Sequence variants of a minibinder against a DUF7831 domain-containing protein

The starting design was a 63-residue minibinder modelled against a DUF7831 domain-containing protein, of which the sequence here may be a single domain. All structures and effects on binding described below came from computational prediction, not from laboratory measurement.

Target sequence: MNNRKKSKILIFNGFWTEKDVLNFPRGLFVYGDNDAQFGKGGQAIIRDLSNTIGLSTKKYPTHDKNSYYTDKEYEQNIVKINKGIQNIITKSKKYDYVVLPRDGFGTGLSKLPEKAPKTFKYLCEQIEILKQNL

Starting design: MTAQEAYEKFKDSGDISLLASAIGIKVEAVKNVEYDADENLLTFYLDEDKDVAAEIPGSSVEF

In silico complex, binder last:
């Protein structure tokens, strides 16, 4: 019983650049994204690189009121989060590591703790399950 | 070999390439590596000021 389940998770501390992603081709970098899937704000600065995948935590990359998830849409939010997690699991099969930001998701430009606290709690729980099951 | 053994080889030789290549990070991108034996944790520093790092359990790496 010498080998316990190995984690394929690597935690990235600090803010990444495109160079960091290019220097680590065996890693799949997971960045906070939006439903429109465009813009390079925050963690999404790396979106154009092939060894990346988005996890949507807001609707649009802008600052409009309508850009944010809220808990009025909690049922829709958890469906989107579930799909995002499944997409990460699927794409991760092509990589040795899944690279997660130490600061987590939803706390920056998405403002989930303040705008959608139930959604944020669910997201954090799903990320912990992902870390345990990869 | 274990993460601790690989780290000790780095300390003995000054050659970081075994550790960097084991996870597939370009050797020239890694400025230093630290190992926490109590947590079995490798930290790959990517900048001179140690503000940017990749952290991974030693159990997750094949050497």

The binder laid its third strand alongside a target strand, with backbone hydrogen bonds from A53 to target N13 and from E55 to target I11. Binder L46 and V52 rested against target F12, while A54 and I56 covered target L10. Nearby, the binder's second helix and following loop met target N23, F24, R26 and Y97.

Each round applied two mutations to the parent sequence, meaning the best design so far. Mutated residues always belonged to the binder.

1. The first round combined I23V and E55R. I23, in the second helix, had touched target Y97, and E55 had supplemented its backbone bond with a salt bridge to target R102. In a word, predicted binding was worse. The variant could not be placed reliably, but arginine may have repelled R102, and the shorter valine may have given up hydrophobic contact.

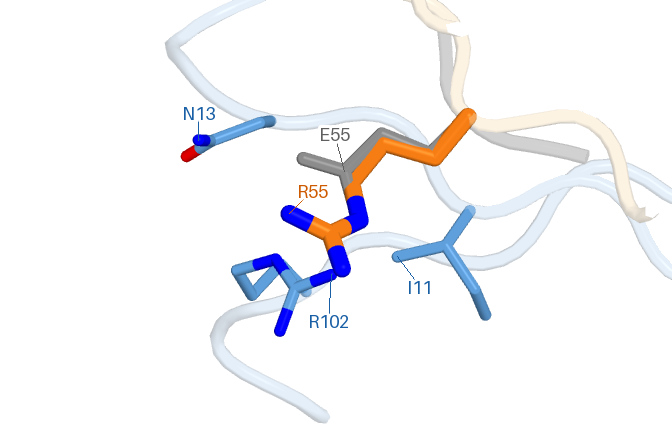
E55R laid onto the parent's pose near target I11, N13 and R102, with the old side chain gray, the new one orange and target residues blue. These views use one predicted model apiece and draw its polar contacts as dashes; a bond that most other predictions lack is treated as absent in the text.

2. A53V and E55S changed the third-strand residues bonded to target N13 and I11. The computed verdict was that binding worsened. No dependable structure emerged. Serine could not preserve the salt bridge to target R102, and branched valine might have crowded the paired strands.

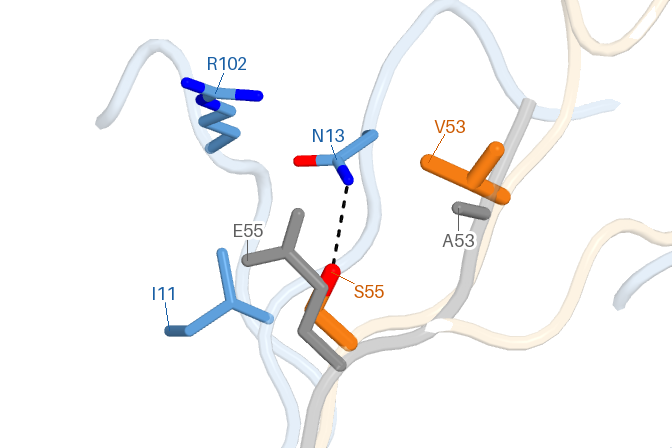
E55S and A53V with target I11, N13 and R102.

3. K26D reversed the charge of a loop residue that lay against target N23 and bonded to its backbone, while A53I enlarged the strand partner of target N13. Predicted affinity went down. With the binder's position uncertain, bulk at 53 was again a possible cause, though inseparable from the charge reversal.

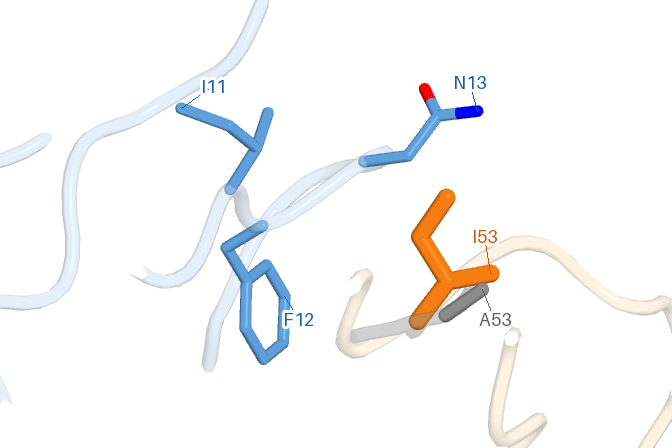
A53I laid onto the parent's pose, with target I11, F12 and N13.

4. G24R and I25L altered the loop after the second helix, where G24 skimmed target residues N23 through R26 and I25 leaned on target F24. The prediction was that these mutations would compromise binding. It offered no trustworthy arrangement. The loop may have needed glycine's backbone freedom or isoleucine's particular shape.

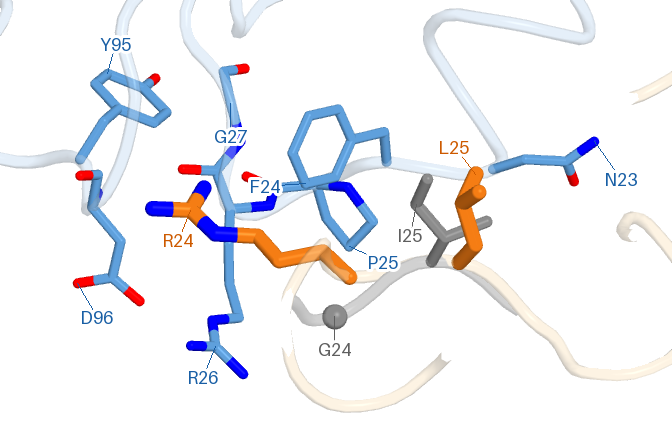
G24R and I25L laid onto the parent's pose, with target N23, F24, P25, R26, G27, Y95 and D96.

5. A22V came with S60H. The backbone of helical A22 had hydrogen-bonded to target R26, and loop residue S60 to the backbone of target S7. Carrying both, the modelled complex appeared less stable than the parent's. Its geometry was unresolved, but valine suits helices less well than alanine, and histidine may have been too large to reproduce serine's bond.

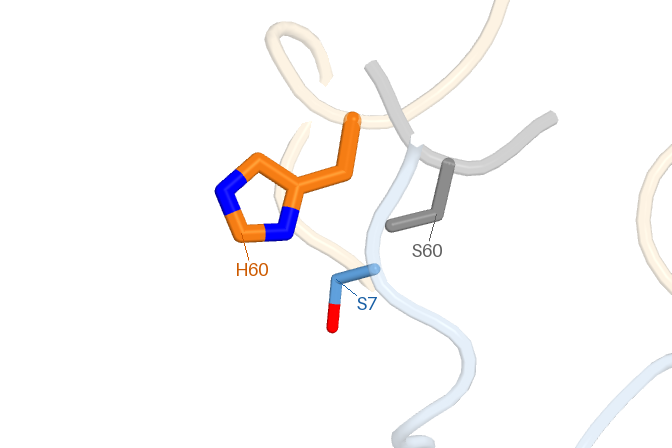
S60H with target S7.

6. A22Q revisited the helix position bonded to target R26, and V52Y replaced a strand residue resting on target F12. The predicted outcome, put briefly, was worse. No new contacts could be assigned with confidence, although tyrosine might have overfilled the space beside F12.

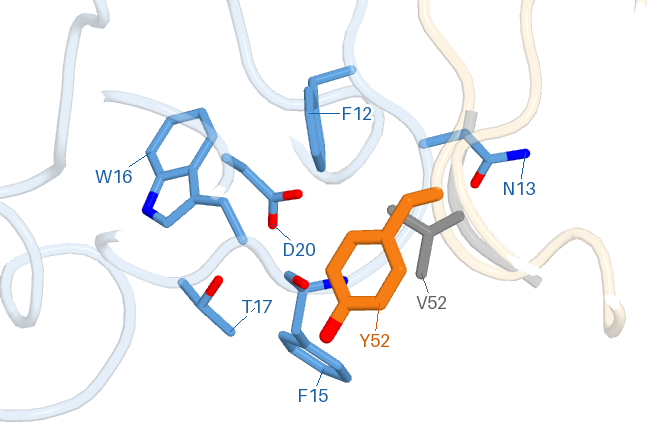
V52Y laid onto the parent's pose, with target F12, N13, F15, W16, T17 and D20.

7. A53I, opposite target N13, was paired with S59D, at a loop position that grazed target K6. By the model's verdict, binding worsened, so the starting design remained the parent sequence. The docking was again uncertain. A branched residue at 53 had now fared poorly with three different partners, which suggested a poor fit without proving it.

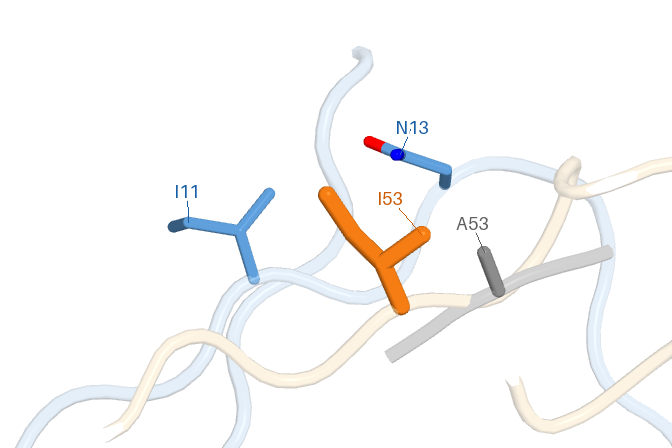
A53I with target I11 and N13.

8. D49G changed a loop residue with no lasting target contact, and A53S added a hydroxyl to the partner of target N13. Predicted affinity rose sharply, and both mutations entered the parent sequence. The binder shifted so that the backbone of S53 paired with target I11, while E55 lost its bonds to target I11 and R102. Binder K50 reached target F12, and I23 exchanged target Y97 for L10 and F24. G49 only brushed target N13. A more flexible loop, serine's somewhat greater ease in strands, or both may have favored the new alignment.

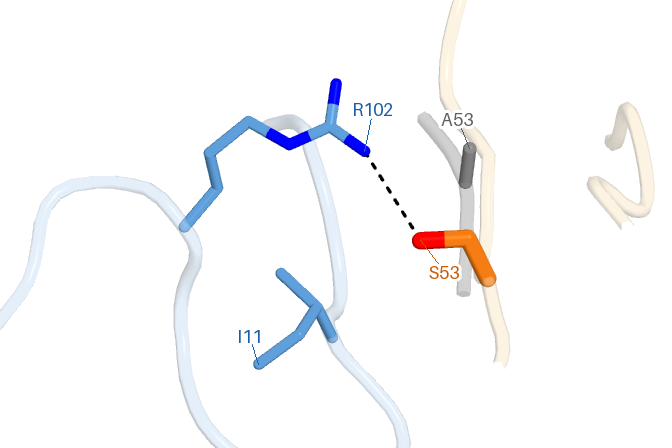
A53S with target I11 and R102, the earlier binder laid onto the variant's pose.

9. K50D and S53V both fell in the third strand. K50 had touched target F12 and formed a salt bridge with target D20, and S53 had paired with target I11. These mutations were expected to compromise binding severely. Although no reliable complex was obtained, aspartate would plausibly repel D20, and valine returned branching to position 53.

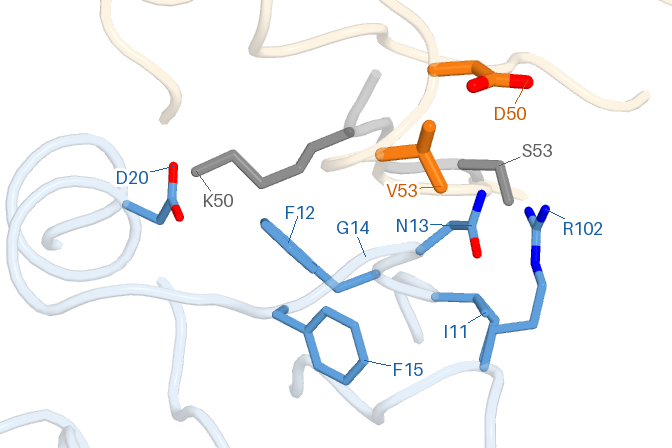
K50D and S53V laid onto the parent's pose, with target I11, F12, N13, G14, F15, D20 and R102.

10. D51L replaced a strand residue that held target N13 through backbone and side-chain hydrogen bonds, and F63E changed the last residue, which had no regular target partner. With these mutations, the predicted complex looked far less stable. L51 kept the backbone bond and still touched N13, but the side-chain bond disappeared, and binder I23 moved from target L10 to Y97. The missing bond was a likely cost, though losing F63 could also have disturbed the binder's fold.

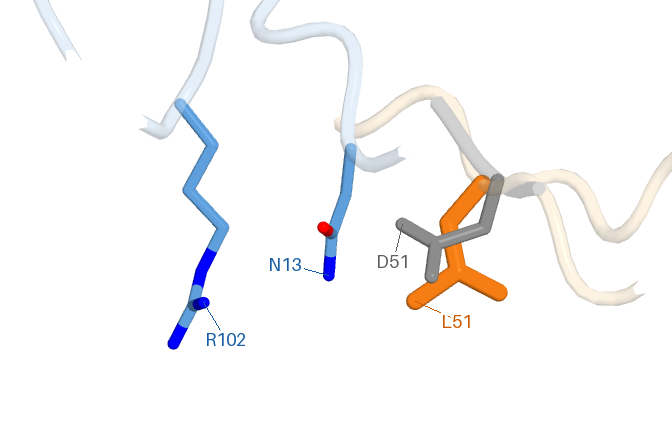
D51L with target N13 and R102.

11. I23G removed the helix side chain lying against target L10 and F24, while D51H changed the partner of target N13. The prediction could be summed up as far worse. The binder found no well-defined position. Glycine probably sacrificed hydrophobic contact and helix stability, and histidine may not have matched aspartate's hydrogen-bonding geometry.

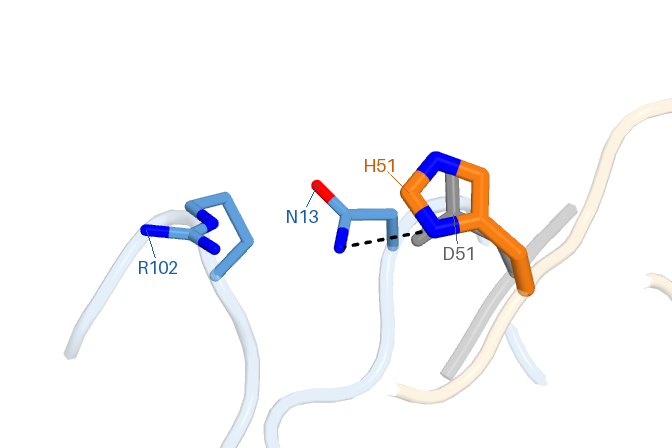
D51H with target N13 and R102.

12. A29S altered a loop residue touching target N23, and E62Q neutralized a tail residue without a persistent target contact. The computed verdict was improved binding, and both were carried forward. S29 still touched N23. Binder I23 and V61 gained contact with target Y97, and S60 bonded to the backbone of target S7, while I23 left target L10 and V52 left target F12 and F24. These exchanges did not clearly explain the gain.

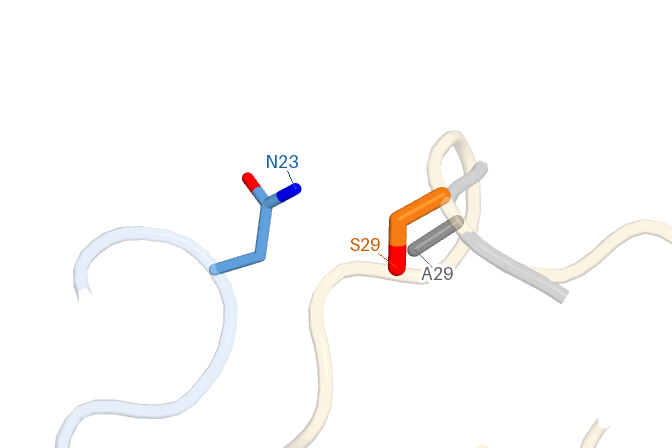
A29S with target N23.

13. S53G and A54L changed strand neighbors, the first bonded to target I11 and the second only just reaching target I9 and L10. Predicted affinity fell. G53 kept the backbone bond, L54 settled against target L10 and V52 regained target F12, but I23 lost target F24. Glycine's flexibility may have weakened the strand enough to outweigh the added contact.

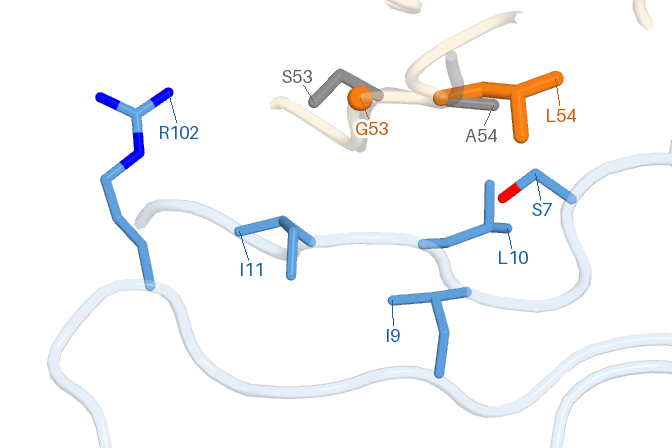
S53G and A54L with target S7, I9, L10, I11 and R102.

14. A54L, at that lightly engaged position near target I9 and L10, was next combined with D12A, at a first-helix site with no sustained target contact. The pair was expected to improve binding greatly, and it joined the parent sequence. L54 nestled among target K6, S7, L10 and Y97. Binder V52 regained target F12, E55 paired with the backbone of target S7, and I56 met target K6. In exchange, I23, S60 and V61 let go of target F24, S7 and Y97, respectively. Leucine probably filled space that alanine had left open, pointing to S53G as the previous round's liability, but D12A may also have contributed.

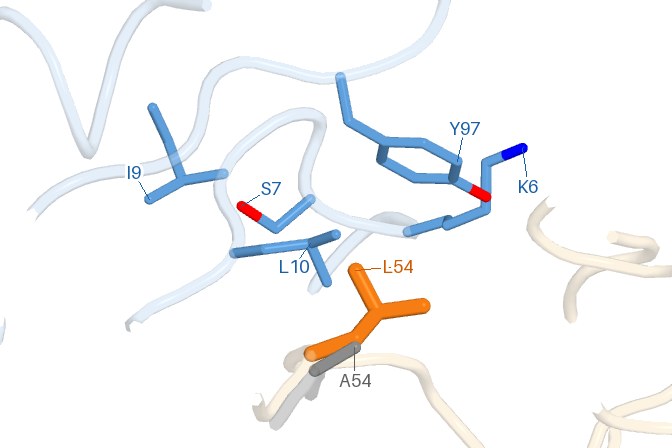
A54L with target K6, S7, I9, L10 and Y97.

15. K26E reversed the loop charge beside target N23, and D51E lengthened the side chain bonded to target N13. Carrying these, the modelled complex appeared less stable. E26 preserved lysine's contacts, whereas E51 retained only the backbone bond. Since the charge at 51 was unchanged, aspartate's shorter reach seemed to matter.

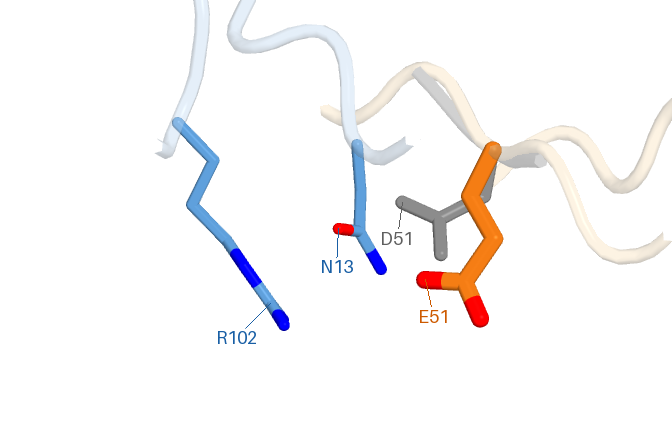
D51E with target N13 and R102.

16. K26D, again at the partner of target N23, came with G58A, in a loop position with no consistent target contact. In a word, the predicted effect was neutral, and the parent sequence was kept. D26 maintained the N23 contacts as the binder shifted. S53 gained hydrogen bonds to target N13, I23 traded target Y97 for F24, and K50 lost its contact with target F12 and its salt bridge to target D20. Gains and losses may have cancelled, and lysine at 26 did not appear essential.

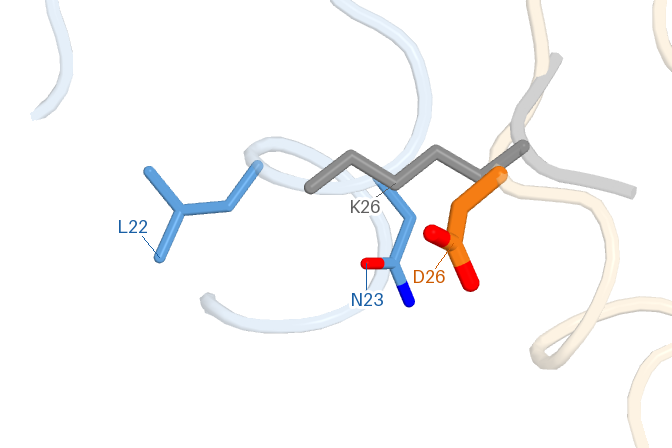
K26D with target L22 and N23.

17. L46F enlarged a second-strand residue resting on target F12, and D51P replaced the strand partner of target N13. The model's verdict was that binding worsened greatly. The binder sat differently, with F46 against target N23 and F24 and P51 making no stable contact. Proline lacks an amide hydrogen and probably disrupted strand pairing, although phenylalanine's bulk could have shared the blame.

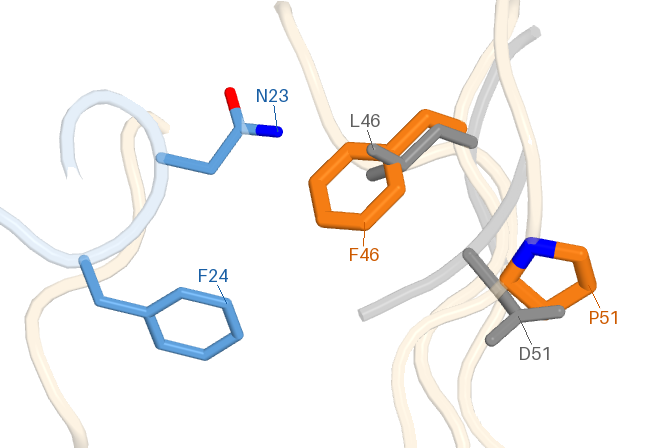
D51P and L46F with target N23 and F24, the earlier binder laid onto the variant's pose.

The best design overall came from round 14 and carried D12A, A29S, D49G, A53S, A54L and E62Q. Its predicted binding was far better than that of the starting design, and its interface was modelled with confidence.

Final design: MTAQEAYEKFKASGDISLLASAIGIKVESVKNVEYDADENLLTFYLDEGKDVSLEIPGSSVQF

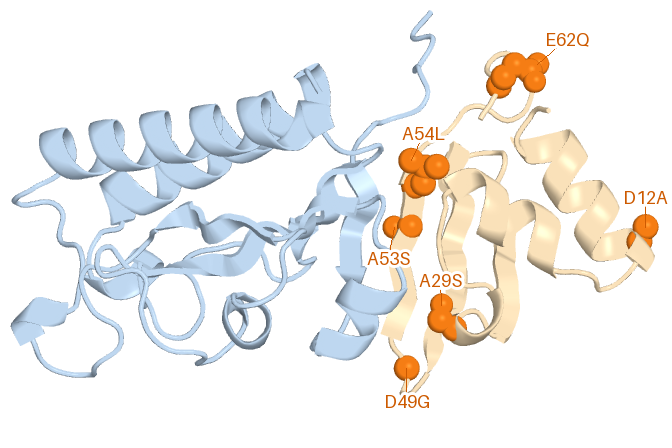
The whole final complex, with the target pale blue, the binder pale orange and side chains that differ from the start as orange spheres.

The predictions favored a binder strand that paired with target N13, I11 and S7 through the backbones of positions 51, 53 and 55. Along it, they favored lysine at 50 to reach target F12 and D20, a short hydrogen-bonding aspartate at 51, compact hydrophobic valine at 52, small serine at 53, and leucine at 54 against target L10 and Y97. Glycine at 49 preceded this strand, and binder L46 helped cover target F12. Beyond it, binder I56, P57 and V61 lay along target residues R4 to K6.

At the neighboring patch, the favored design placed hydrophobic I23 and I25 against target Y97 and F24, with a small residue at 29 and the backbone of 26 meeting target N23. Because the mutations came in pairs, preferences at single positions remained inferences. With that caution, the predictions argued against an acid at 50, replacing aspartate at 51, a large aromatic at 46 or 52, branching or glycine at 53, and a smaller side chain at 23.